Researcher: The target is a HEAT repeat-containing protein from Psychrobacillus, possibly a single domain of it: MGNNTIKTELPENYEELKKAANRTASWKSRYDAVVELGKYNHSQVKDILRTRLANDPVYKVQEAAFQSLLDFGEEAQLPKRKKFELVKGANKVFVRVKKSLPKDHTFEEFLTKLKRMRIDVYDTYEGDKGDEFKTWLENEWSNLK

The starting design is a 93-residue minibinder: QYFESEELQSIGFSIFNVVAERFLERGGGEKDLEKIAEEEFEKFGMDPEKFDYDYARAYLEKELKKAGPEDRKEIKIRLKALDILEKKAKAAQ

How does it sit on the target?

Modeller: All the structures and outcomes here are computed predictions, not measurements. The binder's first helix lies against the target's stretch from Arg116 to Ile119. Binder Gln9 hydrogen-bonds to Arg116, while Ser10 and Phe13 rest against that arginine. Binder Ser14 hydrogen-bonds to the backbone of Met117, Arg118 and Ile119, and Asn17 to that of Met117. Target Arg118 lies against binder Ser14, Asn17 and Val18 and forms a salt bridge with Glu21. Further along, binder Glu25 pairs with target Lys88.

On the second helix, the backbones of Glu42 and Lys43 hydrogen-bond to a target loop at Arg23 and Thr24, and Phe44 contacts target Thr24, Ala25 and Asp120.

Researcher: With that design as the reference, how well does it bind after V18I?

Modeller: Probably about as well as before. Isoleucine adds one carbon and still leans on target Arg118. Hydrogen bonds appear to target Arg96 and Thr24, while the links to Lys88 and Arg23 drop out. The reference keeps valine.

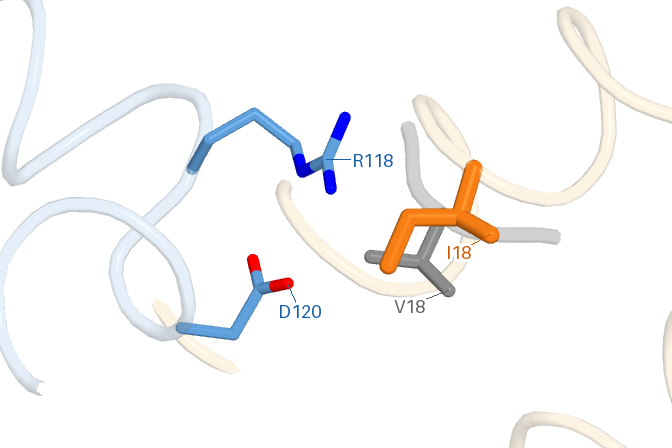
V18I is shown with target Arg118 and Asp120, with the old side chain gray, the new one orange and target residues blue. Only one of the repeated predictions is pictured each time, with dashes for its possible hydrogen bonds; the text counts only contacts that most of the models share.

Researcher: Would S14K+K43L bind more weakly than the reference, or more strongly?

Modeller: Far more weakly, most likely, and the variant has no reliable placement. Lysine plausibly cannot fit where the small Ser14 bonds to the target backbone. Binder Lys43, whose backbone holds target Thr24, changes too, so neither mutation can be blamed alone.

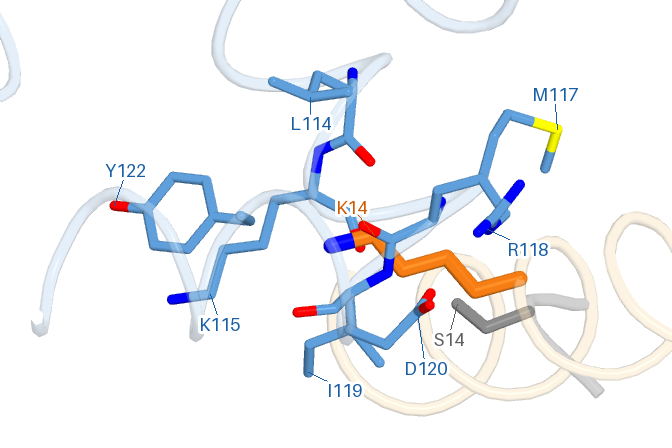
S14K, with the variant laid onto the earlier pose, is shown among target Leu114, Lys115, Met117 to Asp120, and Tyr122.

Researcher: If the reference acquires S10W, which way does binding move?

Modeller: Downward, most likely. Tryptophan keeps serine's contact with target Arg116 and also reaches Lys115, but a large ring may suit these charged neighbours poorly. Binder Arg78 also comes close to target Arg96, a possible repulsion.

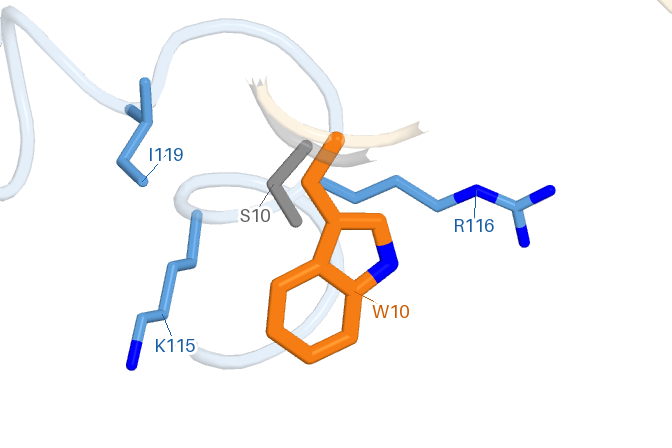
S10W is shown with target Lys115, Arg116 and Ile119.

Researcher: Is E42Q+D71W a better binder than the reference?

Modeller: No, it is predicted to be poorer. On the fourth helix, Asp71 only grazes target Lys99, whereas tryptophan lies against Arg96 and Lys99. However, the binder shifts, its position 42 lets go of target Arg23, and Ser10 and Glu25 lose their partners. The new packing may not repay those losses, though the two mutations' effects cannot be separated.

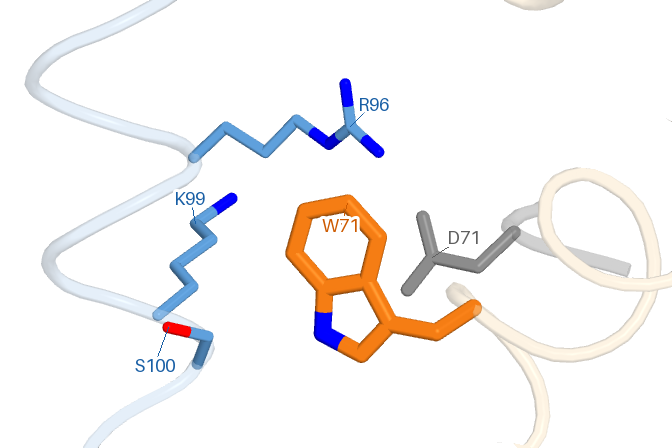
D71W is shown with target Arg96, Lys99 and Ser100.

Researcher: Would E21L compromise the binder's hold?

Modeller: Yes, likely severely. Glutamate's salt bridge to target Arg118 disappears, and leucine merely brushes Arg96 and Arg118. This suggests that the first helix needs the negative charge here.

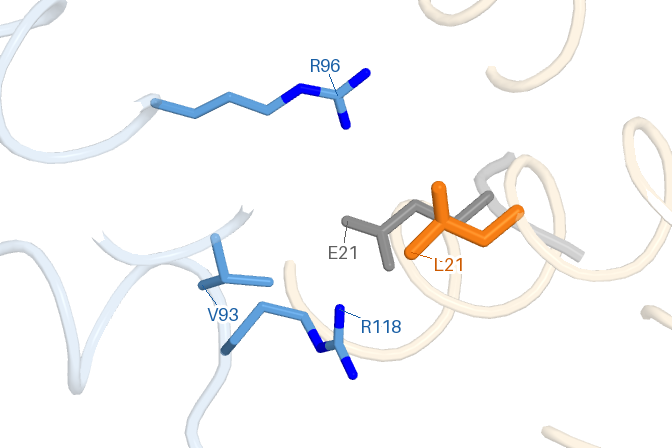
E21L is shown with target Val93, Arg96 and Arg118.

Researcher: If we introduce K43R, should we expect improvement?

Modeller: No, expect no meaningful change. Arginine keeps the backbone-to-backbone bond with target Thr24, which needs no particular side chain. It adds further contact with Thr24, while binder Glu42 loses its bond to target Arg23. Lysine stays.

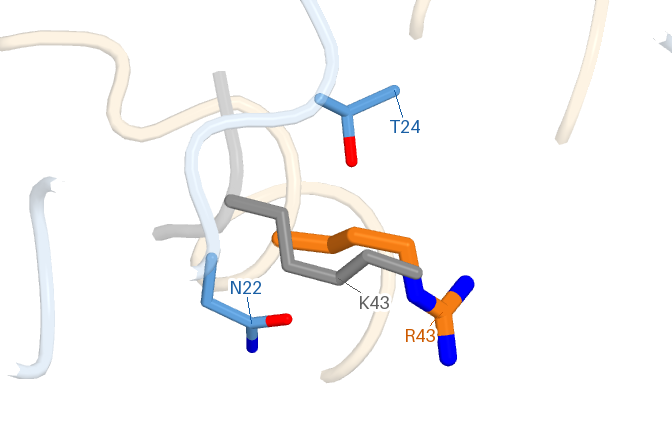
K43R is shown with target Asn22 and Thr24.

Researcher: How well does the design bind after S10Q?

Modeller: Probably far less well. Glutamine rests on target Lys115 instead of Arg116, and binder Glu25 loses its salt bridge to Lys88. Leaving Arg116 may matter more than bulk, since the larger tryptophan keeps that contact and costs less.

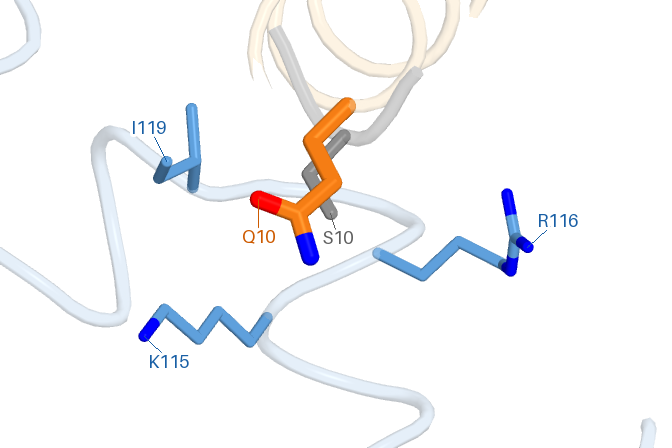
S10Q is shown with target Lys115, Arg116 and Ile119.

Researcher: Would E42D make binding weaker or stronger?

Modeller: Probably neither. The shorter aspartate keeps the charge and the backbone hydrogen bond to target Arg23, which may be why little changes, even with binder Arg78 approaching target Arg96. The reference is still the starting design.

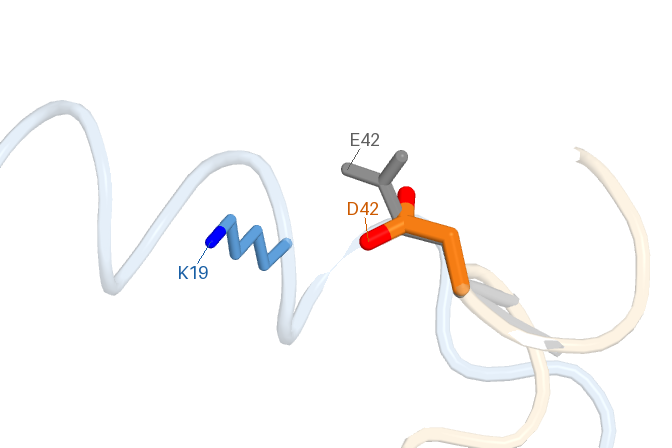
E42D is shown with target Lys19.

Researcher: Suppose it acquires E21R. Where does binding go?

Modeller: Sharply downward, most likely, with no dependable bound arrangement. A positive side chain replaces the acid that pairs with target Arg118, presumably turning attraction into repulsion. Like the leucine variant, this points to the importance of that salt bridge.

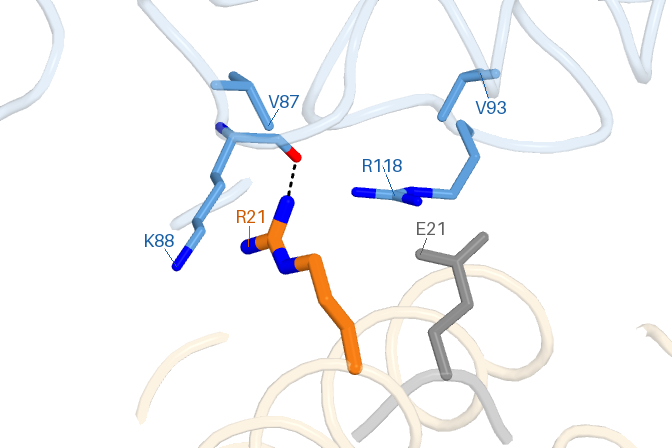
E21R is shown with target Val87, Lys88, Val93 and Arg118.

Researcher: Does V18Y make a better binder?

Modeller: No, a much poorer one is predicted. Its position on the target is uncertain, so I cannot describe new contacts. Valine sits directly against target Arg118, and there may be no room for tyrosine's ring.

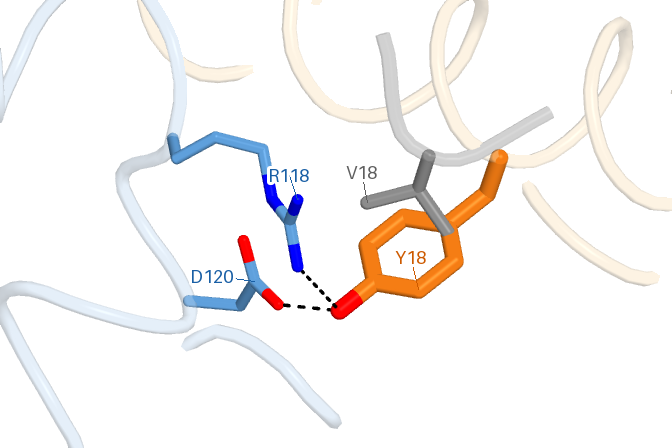
V18Y is shown with target Arg118 and Asp120.

Researcher: Is S10N likely to loosen the hold?

Modeller: Unlikely; the hold probably tightens. Where serine simply rests on target Arg116, asparagine hydrogen-bonds to it and contacts both it and Lys115. Binder Ser14 also gains a bond to the Arg116 backbone. Asparagine is one carbon shorter than glutamine, which seems to put its amide at a suitable distance. This variant becomes the reference.

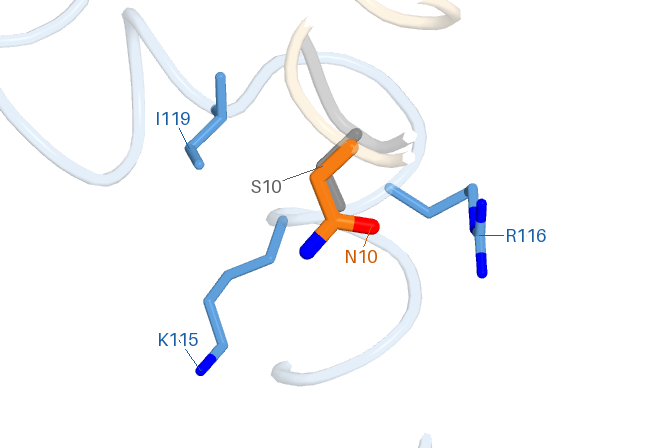
S10N is shown with target Lys115, Arg116 and Ile119.

Researcher: Should we expect a gain from adding V18I+E42D to it?

Modeller: No, expect a decline. Ile18 touches target Arg118 as valine does, but Asp42 no longer holds target Arg23. Each mutation is roughly neutral alone in the starting design, so tolerance need not survive combination or a change of background.

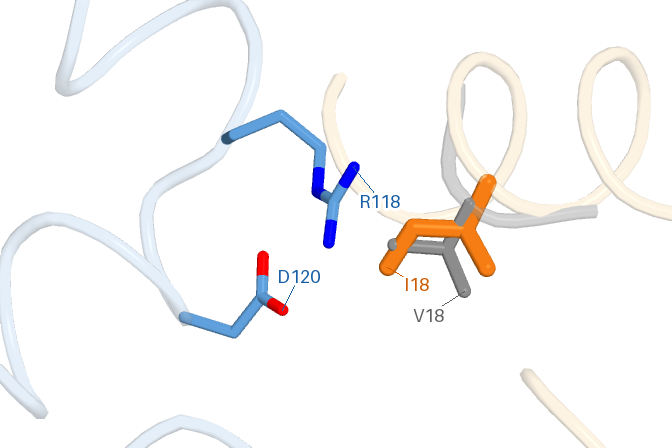
V18I, from the paired variant, is shown with target Arg118 and Asp120.

Researcher: How does binding fare after V18D?

Modeller: Probably much worse, and no trustworthy pose emerges. An acid near target Arg118 might look attractive, but valine offers that residue a nonpolar surface. Aspartate would remove it and might also repel target Asp120.

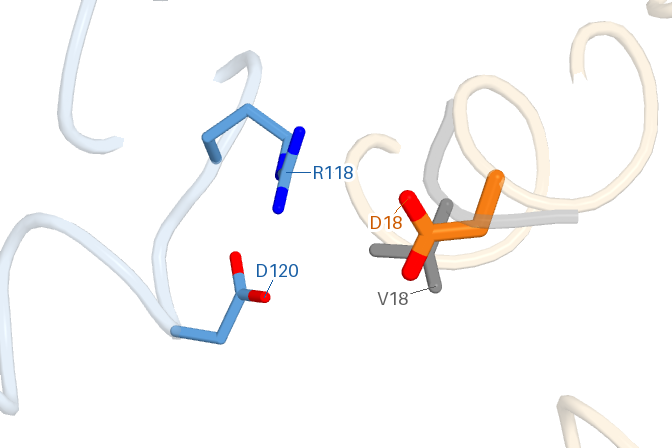
V18D is shown with target Arg118 and Asp120.

Researcher: Would the Q9E variant be weaker or stronger than the reference?

Modeller: Probably roughly equal. Glutamine's hydrogen bond to target Arg116 becomes a salt bridge, but binder Asn10 loses its own bond to that arginine. The gain and loss may cancel, and Gln9 stays.

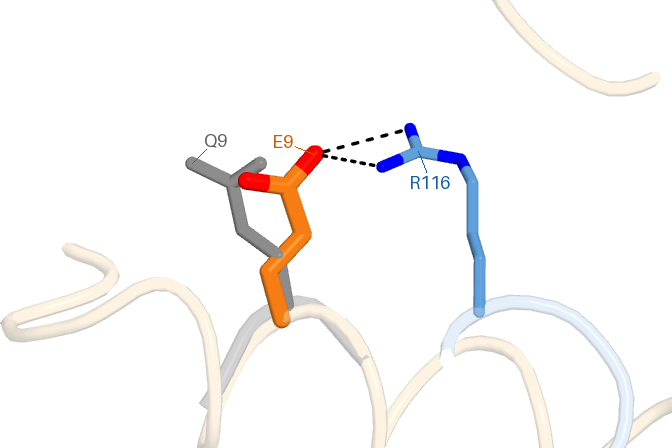
Q9E is shown with target Arg116.

Researcher: If the reference takes on F13I+D71L, which direction does binding move?

Modeller: Upward, most likely. Ile13 keeps phenylalanine's contact with target Arg116. Leu71 settles against target Ser100, where aspartate has no lasting contact. On the binder's third helix, Tyr55 gains a hydrogen bond to target Arg116 and Glu63 a salt bridge to target Lys113, although binder Lys66 also nears that positive charge. The broader interface may explain the gain, but neither mutation can claim it alone. Both enter the reference.

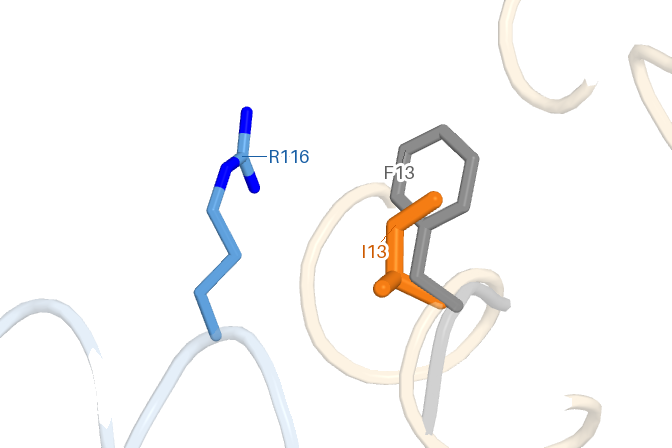
F13I is shown with target Arg116.

Researcher: Is the E74D version better than this new reference?

Modeller: Yes, it is predicted to be the better binder. On the fourth helix, Glu74 both lies against target Arg96 and forms a salt bridge with it. The shorter aspartate keeps only the bridge, so the contacts do not explain the gain. E74D is carried forward.

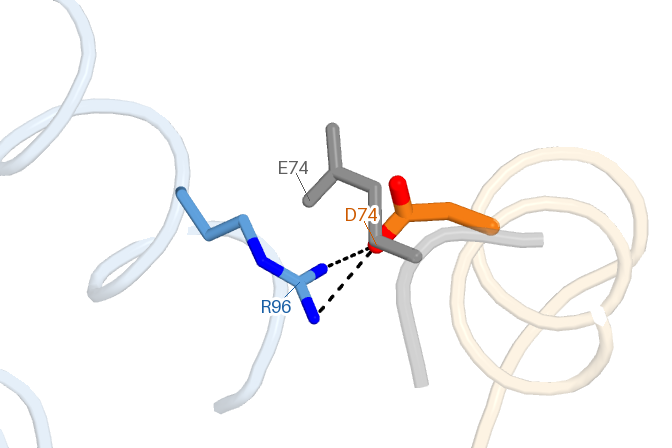
E74D is shown with target Arg96.

Researcher: Would V18I compromise the hold in this background?

Modeller: Yes, it likely would. Either side chain rests on target Arg118, and binder Tyr59 even gains contact with target Arg116, so the contacts offer no clear cause. The extra carbon's effect appears to depend on the rest of the design. Valine stays.

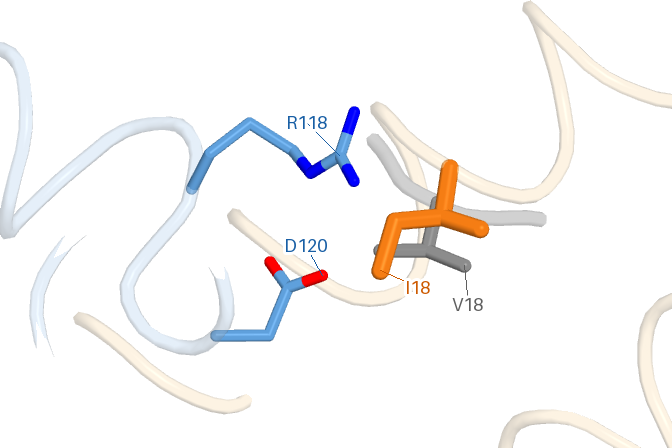
V18I is shown in this background with target Arg118 and Asp120.

Researcher: Which design is best overall?

Modeller: The one carrying S10N+F13I+D71L+E74D. It is predicted to bind far better than the start, with a confidently modelled interface: QYFESEELQNIGISIFNVVAERFLERGGGEKDLEKIAEEEFEKFGMDPEKFDYDYARAYLEKELKKAGPELRKDIKIRLKALDILEKKAKAAQ

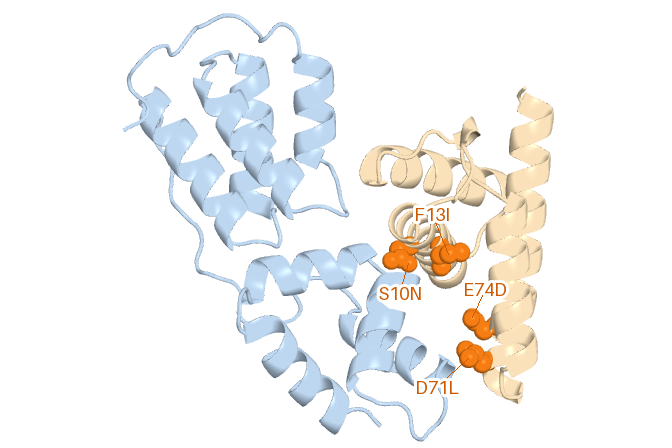
The whole final complex is shown with the target pale blue, the binder pale orange and side chains that differ from the start as orange spheres.

Researcher: What does this target want from a binder?

Modeller: The predictions favor a first helix fitted closely to target Lys115 through Ile119. On the binder, that means asparagine at 10 to hydrogen-bond with target Arg116, and compact, nonpolar valine at 18 with glutamate at 21 to hold target Arg118. Serine at 14 bonds to the target backbone and looks worth keeping, though its only replacement comes in a pair.

Around that core, binder positions 42 and 43 hold the target's Arg23 and Thr24 mainly through backbone, with Phe44 packed alongside. The favored design has isoleucine at 13 together with leucine at 71, which ends up against target Arg96, Lys99 and Ser100. Binder Asp74 and Glu63 supply acids for target Arg96 and Lys113, and Tyr55 adds a bond to Arg116.

The predictions argue against losing the acid at 21, enlarging or charging position 18, and placing glutamine or tryptophan at 10. They also caution against assuming that extra contact helps, or that a neutral mutation stays neutral as the design changes.